The starting design was a helical minibinder of 66 residues, set against a bacterial bifunctional ornithine acetyltransferase/N-acetylglutamate synthase. All structures and outcomes here are computed predictions, untested by experiment.

Target, possibly a single domain: GATKLISVNVSGAKSISDARKIGKTIVSSNLVKSAIFGEDANFGRIITAIGYSGCEIDPKCTYVQLNQIPVVDKGMAVLFDEQAMSNTLTHEHVTIDVQLGLGNAAATAYGCDLSYDYVRINGSYRT

Starting binder: SENARKFFRLLIYLLNRASDEITNDEKQAKELIEKIKNGGRMGAYDFLKDRYKDDPDFKILKKLLQ

Here is the predicted structure of the unmutated complex.
Amino acid sequence: GATKLISVNVSGAKSISDARKIGKTIVSSNLVKSAIFGEDANFGRIITAIGYSGCEIDPKCTYVQLNQIPVVDKGMAVLFDEQAMSNTLTHEHVTIDVQLGLGNAAATAYGCDLSYDYVRINGSYRT
Amino acid sequence: SENARKFFRLLIYLLNRASDEITNDEKQAKELIEKIKNGGRMGAYDFLKDRYKDDPDFKILKKLLQ
């Protein structure tokens, strides 16, 4: 797919440092990038990236939206309109909203999906 | 193209720089989110133009767009 702009809005963190770290961990995750490149609503990869941040997380308090469509509520996968989700994932901008429920700090991180063709052409590029 | 890829990488760098600088400014943080929502990467560019008009990195970004 085409290169997409990814915005990760983190709220409800215990500190700004945590909010920034979680956001940057999500936008840096190769698994998240590849799901977005493939236009796959793989919110499990988002949850995995949050867990890898090293920040304090309470899964039972975590809420995630992908393109303003809820996908995780209180740490549980929720039913969503799959056709509406697929349509939003074709756009050049993808938004991930994460509410942690642990405090009042917020931050936003930006990234991109990298074209799969770009990675294959260059051979060793992995970001 | 090569310039398009350089533009996008620098755009992302400047966006993260702006985002870190405005973390405690709720009005500007919401404005940036809304500009990207409404205009995508060109909305992001417009926000950065207003904030970083004379910044050397923004001048490079502007040249890459041409």

The binder's first helix lay along a target strand. Phe8 and Ile12 covered the patch around target Leu5, Gly111 and Cys112, while Asn16 and Ser19 hydrogen-bonded to the strand's backbone. Leu15 joined Leu32 and Ile36 of the second helix around target Tyr110, and Asp20 formed salt bridges with target Arg20 and Lys24.

## Candidate 1

Threonine 23 went to serine and isoleucine 36 to valine. Thr23, in a loop, had touched target Ile16 and hydrogen-bonded to target Arg20; Ile36 had rested on target His93 and Tyr110.

Computed binding went up, and this became the reference. The smaller residues kept those contacts except target Ile16, while Arg5 and Arg9 reached target Leu114 and Ile12 reached target Tyr110. Trimming may have let the first helix settle closer.

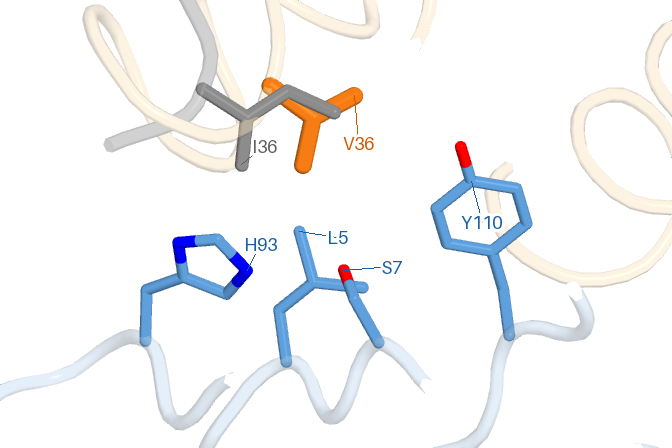
Isoleucine 36 to valine near target Leu5, Ser7, His93 and Tyr110, with the old side chain gray, the new orange and target residues blue. In every panel, a dashed line is a polar contact in that particular model; some don't hold up in repeat predictions, and the text doesn't count them.

## Candidate 2

The edits were tyrosine 13 to arginine and serine 19 to alanine. Tyr13 had no steady target contact; Ser19 had bonded to the backbone of target Thr108 and touched target Tyr110.

Predicted affinity was lower. Arg13 found no partner and Ala19 only grazed the strand, so the missing hydroxyl was a likely cost.

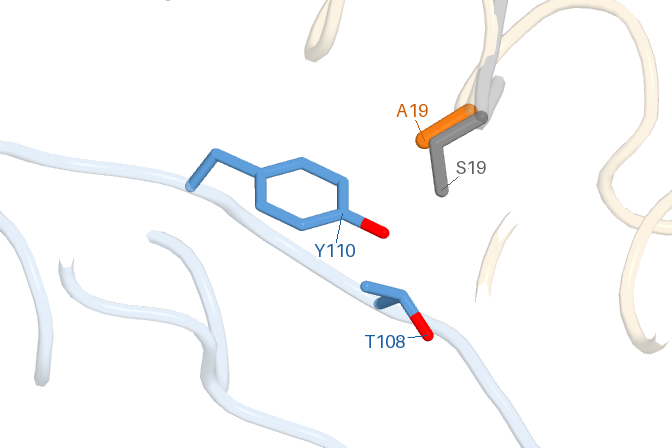
Serine 19 to alanine beside target Thr108 and Tyr110.

## Candidate 3

This candidate paired aspartate 20 to tyrosine with aspartate 57 to threonine. Asp20 had bridged to target Arg20 and Lys24, while Asp57 lay outside the interface.

Computed binding dropped sharply. The binder shifted, Tyr20 met target Lys24 without a salt bridge, and Ser19 slipped off target Tyr110. A bulky neutral ring probably suited this positive patch poorly.

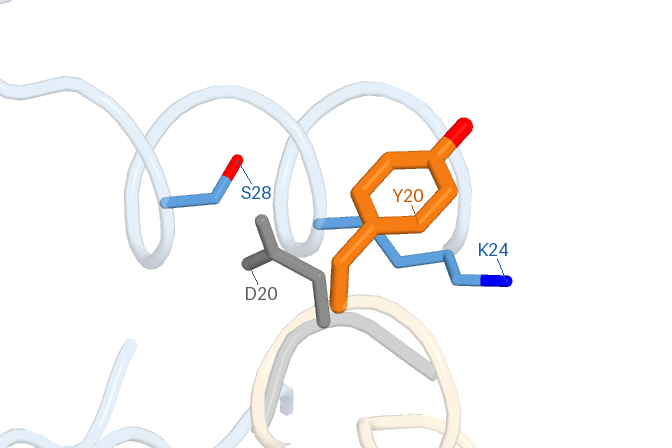
Aspartate 20 to tyrosine near target Lys24 and Ser28, with the old binder overlaid on the new pose.

## Candidate 4

Arginine 9 changed to phenylalanine and isoleucine 12 to glycine. Arg9 had touched target Leu114, and Ile12 had covered target Tyr110, Gly111 and Cys112.

The result was much lower predicted affinity. Phe9 kept its neighbour, but Gly12 hardly reached the strand, the binder moved, and Asn16 lost its hydrogen bond. Glycine plausibly left a cavity and loosened the helix.

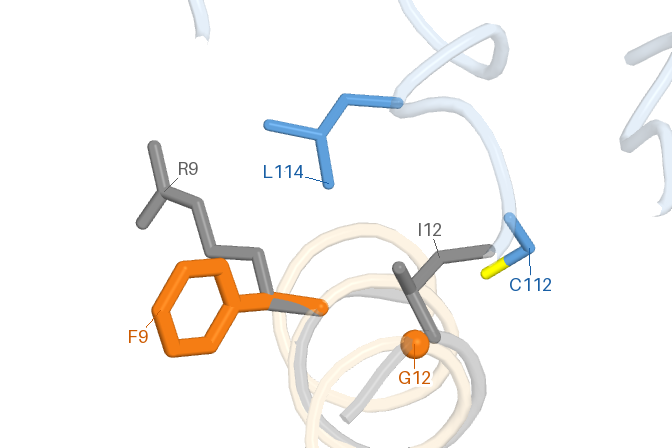
Arginine 9 to phenylalanine and isoleucine 12 to glycine near target Cys112 and Leu114, with the old binder overlaid on the new pose.

## Candidate 5

Three edits came together: tyrosine 13 to histidine, leucine 32 to tyrosine and arginine 41 to glutamine. Tyr13 had no steady partner, Leu32 had pressed against target Tyr110, and Arg41 in the third helix had brushed target Leu5.

Computed binding went far down, and no reliable placement emerged. Crowding by Tyr32 was one possible cause.

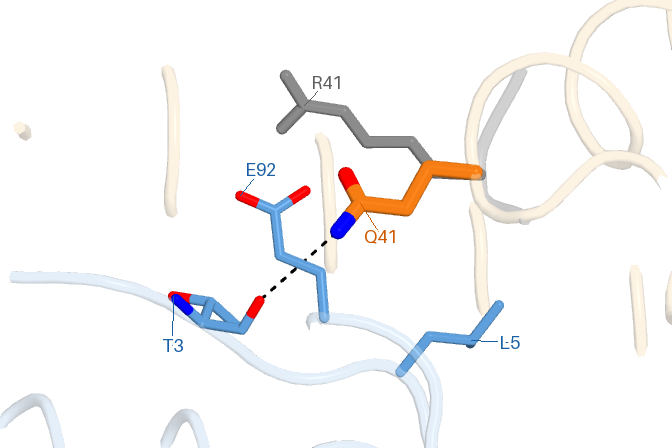
Arginine 41 to glutamine near target Thr3, Leu5 and Glu92.

## Candidate 6

Here leucine 10 went to serine, arginine 41 to leucine and aspartate 57 to threonine. Only Arg41 had touched the target, lightly, at its Leu5.

Predicted affinity came out lower. Leu41 settled against target Leu5, but Arg9 lost target Leu114. The contacts explained little; Ser10 might have weakened the binder's own fold.

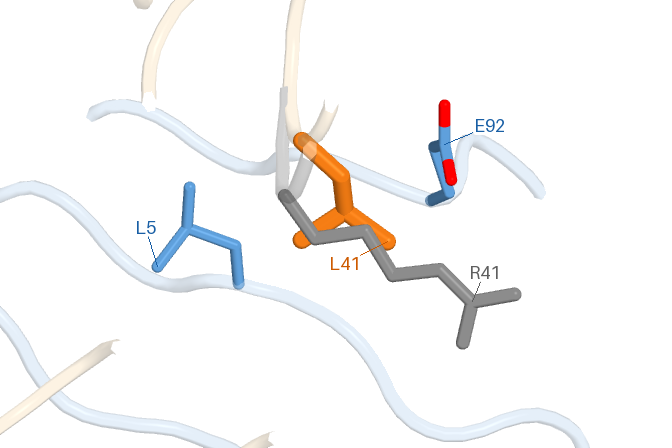
Arginine 41 to leucine beside target Leu5 and Glu92.

## Candidate 7

Tyrosine 13 to arginine accompanied aspartate 20 to glutamine. Of the old residues, only Asp20 had engaged the target, at its Arg20 and Lys24.

Computed binding went down. Gln20 kept the backbone hydrogen bond and packing with target Arg20 but neither salt bridge, suggesting that the negative charge mattered.

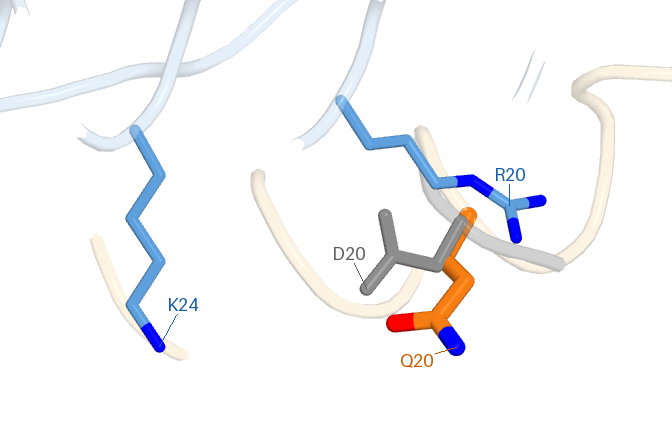
Aspartate 20 to glutamine beside target Arg20 and Lys24.

## Candidate 8

Leucine 15 and leucine 32 both changed to phenylalanine. Each had leaned on target Tyr110.

Predicted affinity was far lower, and the binder could not be placed with confidence. Two rigid rings may have overfilled the space around that tyrosine.

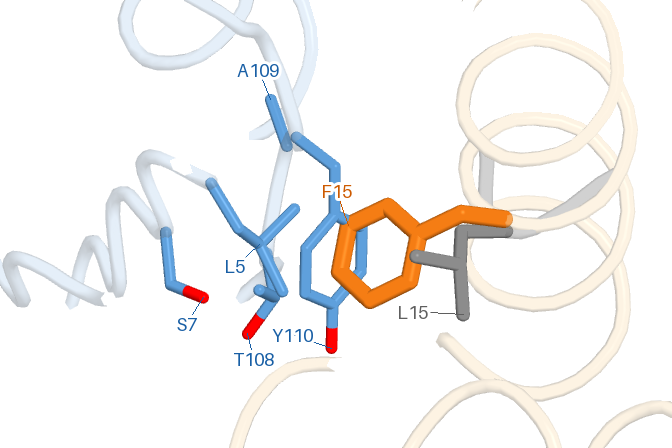
Leucine 15 to phenylalanine near target Leu5 and Tyr110, with the variant overlaid on the earlier pose.

## Candidate 9

The edits were phenylalanine 8 to alanine and arginine 9 to lysine. In the reference, Phe8 touched target Thr3 and Arg9 touched target Leu114.

Computed binding fell. Ala8 only skimmed target Leu114, which Arg5 no longer touched, and Lys9 turned to target Ile121. Lost hydrophobic bulk at position 8 probably contributed.

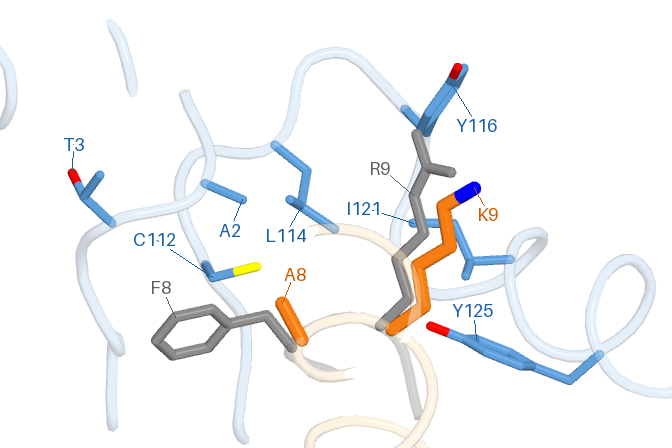
Phenylalanine 8 to alanine and arginine 9 to lysine near target Thr3, Leu114 and Ile121.

## Candidate 10

This candidate combined isoleucine 12 to alanine, leucine 15 to tryptophan and serine 19 to threonine. All three old residues had touched target Tyr110, and Ser19 had also bonded to target Thr108.

Much lower predicted affinity followed, with no dependable pose. A hollow beside a large new ring may have spoiled the fit along the strand.

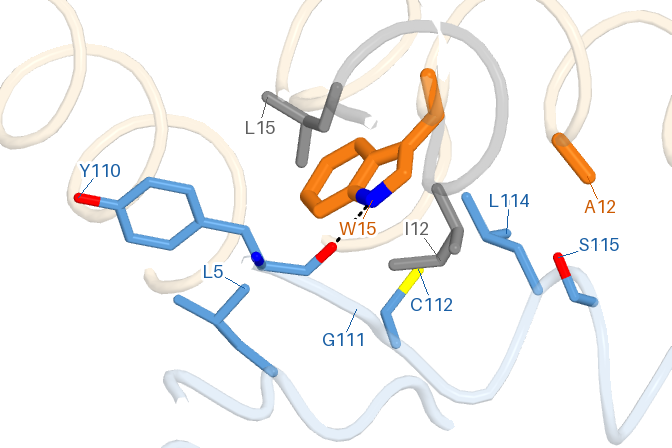
Isoleucine 12 to alanine and leucine 15 to tryptophan near target Leu5, Tyr110 and Cys112.

## Candidate 11

Phenylalanine 8 went to tyrosine, leucine 32 to isoleucine and valine 36 to leucine. Phe8 had met target Thr3, Leu32 target Tyr110, and Val36 target His93 and Tyr110.

Computed binding fell steeply, leaving the placement uncertain. The edits were chemically mild, which hinted that exact shape mattered, though no single one could be blamed.

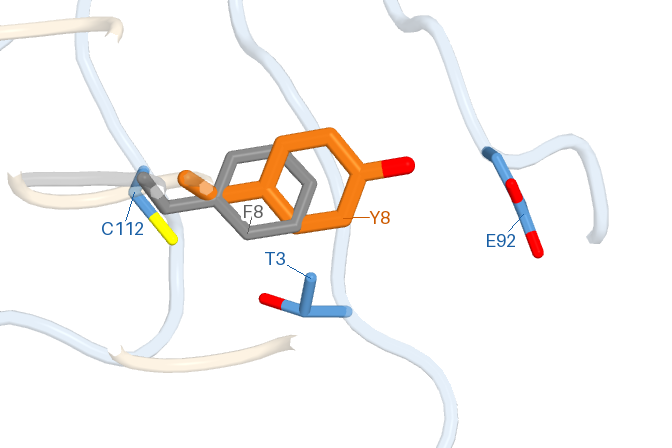
Phenylalanine 8 to tyrosine near target Thr3, Glu92 and Cys112.

## Candidate 12

The first helix took lysine 6 to arginine, isoleucine 12 to alanine and leucine 15 to asparagine. Lys6 had touched target Tyr125, while Ile12 and Leu15 had covered the strand around target Tyr110.

Predicted affinity was far lower, and no trustworthy pose was found. Ala12 and Asn15 probably removed too much hydrophobic surface.

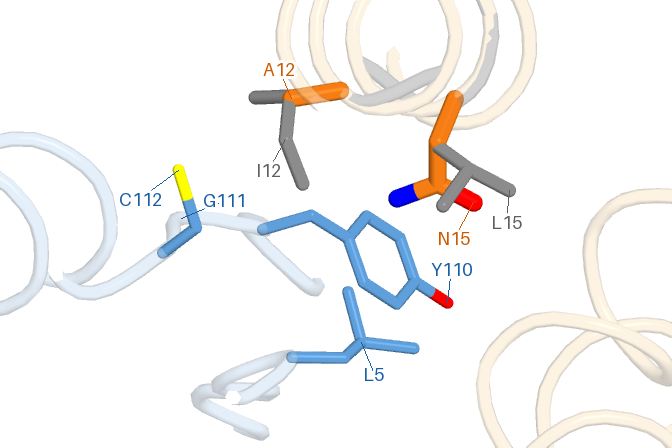
Isoleucine 12 to alanine and leucine 15 to asparagine near target Leu5 and Tyr110, with the variant overlaid on the earlier pose.

## Candidate 13

Leucine 15 changed to arginine and leucine 32 to histidine. Both had flanked target Tyr110.

Computed binding went down a long way. The binder adopted a different pose, with both new residues loosely near target Cys112. Polar side chains seemed poor replacements for the greasy cradle around the tyrosine.

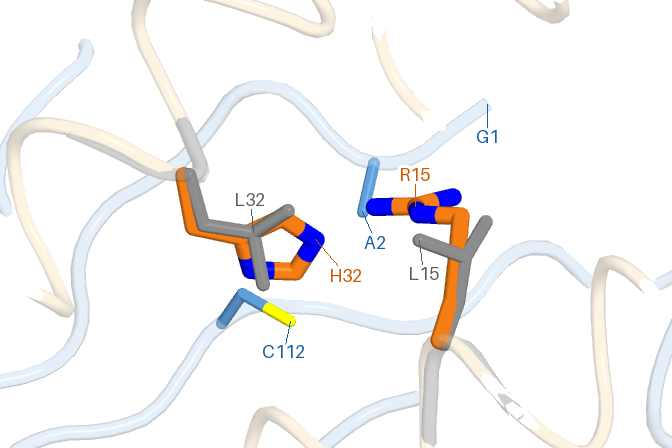
Leucine 15 to arginine and leucine 32 to histidine near target Ala2 and Cys112, with the old binder overlaid on the new pose.

## Candidate 14

Phenylalanine 8 and valine 36 each went to glutamate. Phe8 had contacted target Thr3, and Val36 target His93 and Tyr110.

Predicted affinity was much lower. Glu36 gained hydrogen bonds to target Ser7 and His93, but Glu8 made little contact, and Arg5, Arg9 and Ser19 lost packing. The new bonds probably could not repay the cost of pulling charges away from water.

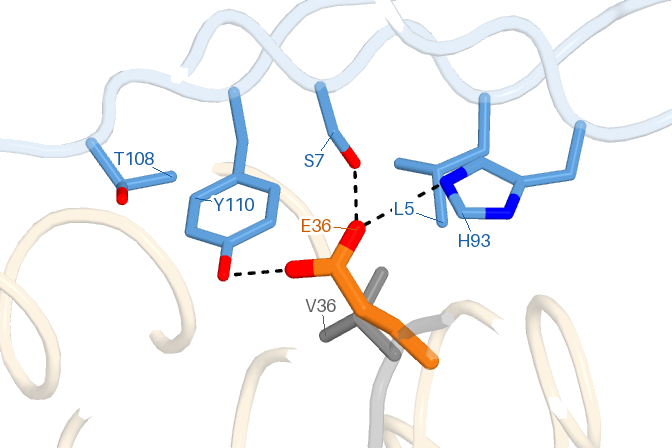
Valine 36 to glutamate near target Ser7, His93 and Tyr110.

## Candidate 15

The edits were tyrosine 13 to alanine and asparagine 16 to leucine. Tyr13 had no lasting contact, whereas Asn16 had lain against target Tyr110 and bonded to its backbone.

Computed binding dropped heavily, and the pose was unresolved. Leucine cannot supply that side-chain hydrogen bond, a plausible cause.

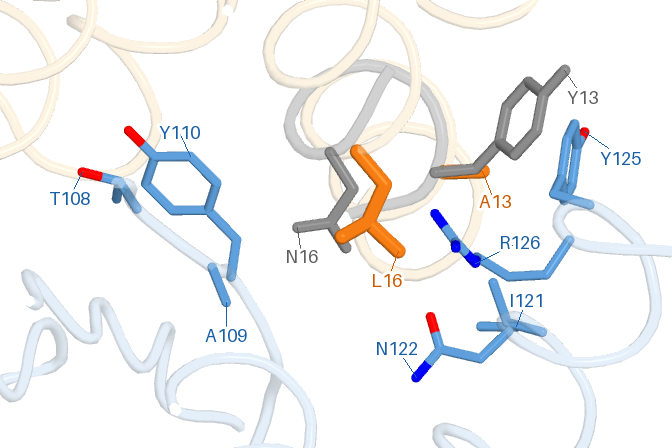
Tyrosine 13 to alanine and asparagine 16 to leucine near target Tyr110, Ile121 and Tyr125.

## Candidate 16

Asparagine 16 went to aspartate and valine 36 to threonine. Asn16 had bonded to the backbone of target Tyr110, and Val36 had sat against target His93 and Tyr110.

Predicted affinity ended far lower. Asp16 traded the backbone bond for a salt bridge with target Lys24, and Thr36 made only faint contact. Both edits roughly preserved shape, so altered charge and polarity were the likely trouble.

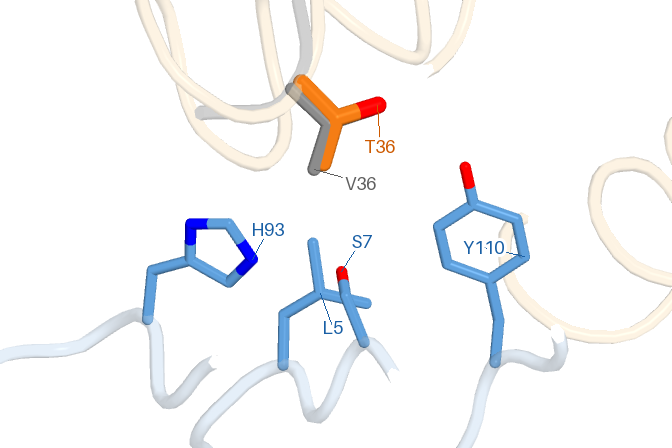
Valine 36 to threonine near target Leu5, Ser7, His93 and Tyr110.

## Candidate 17

Phenylalanine 8 to leucine came with isoleucine 12 to methionine. Phe8 had touched target Thr3, and Ile12 target Tyr110, Gly111 and Cys112.

Computed binding went sharply down. Leu8 met target Thr3, Leu5 and Cys112, and Met12 kept the old partners, although Ser19 left target Tyr110. These contacts did not explain so large a loss.

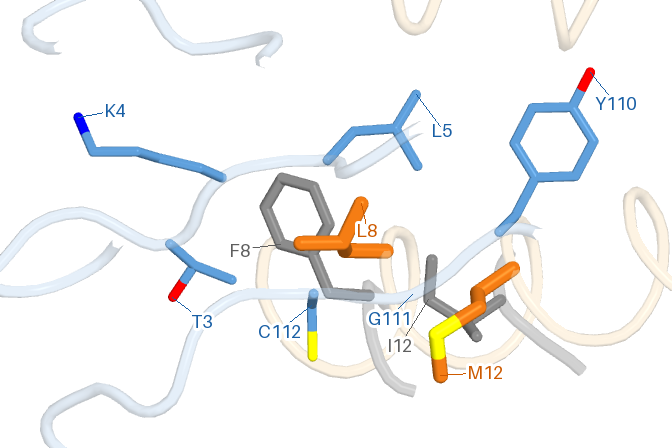
Phenylalanine 8 to leucine and isoleucine 12 to methionine near target Leu5, Tyr110 and Cys112.

## Candidate 18

Isoleucine 12 changed to valine, isoleucine 33 to arginine and arginine 41 to lysine. Ile12 had covered target Tyr110 through Cys112; Ile33 had grazed target Asn9 and Thr108, and Arg41 target Leu5.

Predicted affinity was higher, and all three edits entered the reference. Val12 rested on target Gly111, while Arg33 and Lys41 added light contacts with target Tyr110 and Glu92, respectively. A compact Val12 or lysine near an acid may have helped, but neither was isolated.

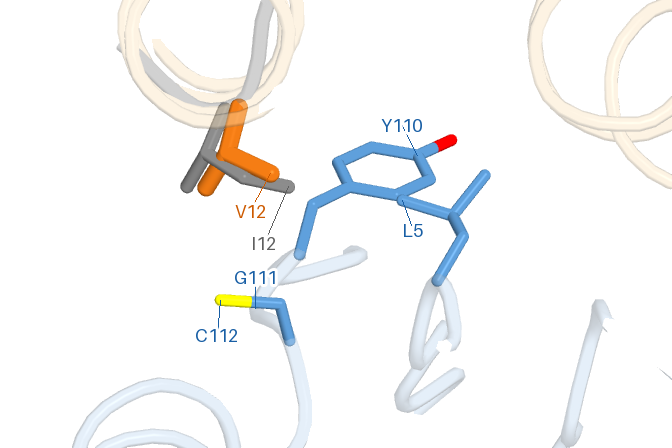
Isoleucine 12 to valine near target Leu5, Tyr110, Gly111 and Cys112.

## Candidate 19

Alanine 4 went to glutamate and phenylalanine 8 to methionine. Ala4 had no steady partner; in the new reference, Phe8 lay against target Thr3, Lys4, Leu5 and Cys112.

Computed binding went up, and both edits were kept. Glu4 stayed unengaged, Met8 retained all but target Lys4, and Val12 gained target Cys112. Flexible methionine may have eased the helix closer, though Glu4 could have contributed indirectly.

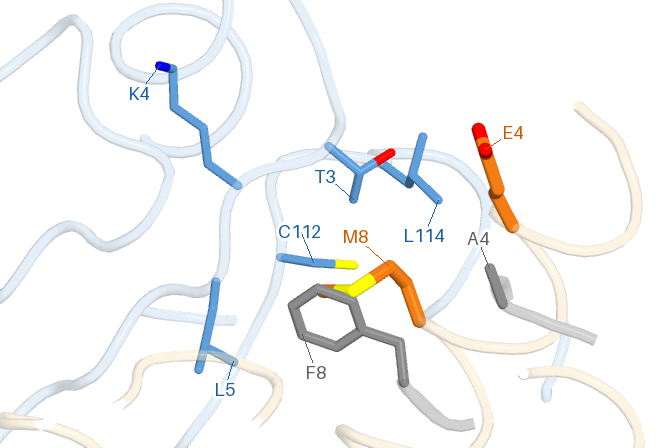
Alanine 4 to glutamate and phenylalanine 8 to methionine near target Thr3, Leu5 and Cys112.

## The resulting design

Candidate 19 was the best overall, with a confidently modelled interface and far higher predicted affinity than the start. It carried Glu4, Met8, Val12, Ser23, Arg33, Val36 and Lys41.

Final binder: SENERKFMRLLVYLLNRASDEISNDEKQAKELREKVKNGGKMGAYDFLKDRYKDDPDFKILKKLLQ

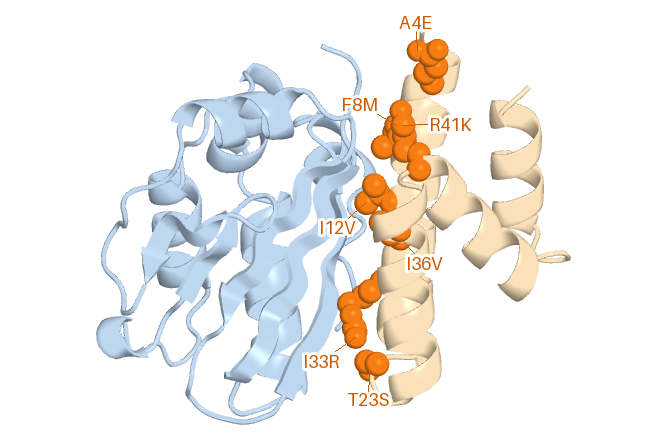
The final complex, with the target pale blue, the binder pale orange and side chains that differ from the start as orange spheres.

## What the target wants

The predictions favored aliphatic side chains around target Tyr110: leucine at binder positions 15 and 32, and compact valine at 12 and 36, with methionine at 8 over target Thr3, Leu5 and Cys112. They also favored Asn16 and Ser19 bonding to the strand's backbone, and an acid at 20 with a small hydroxyl at 23 facing target Arg20. In the final model, Lys41 added a salt bridge to target Glu92.

They disfavored aromatic or polar residues at 15 and 32, glycine or alanine at 12, polar residues at 36, and removal of the amide at 16 or the charge at 20. Even hydrophobic swaps were not reliably tolerated. Every candidate combined edits, so these preferences for single positions remain inferences.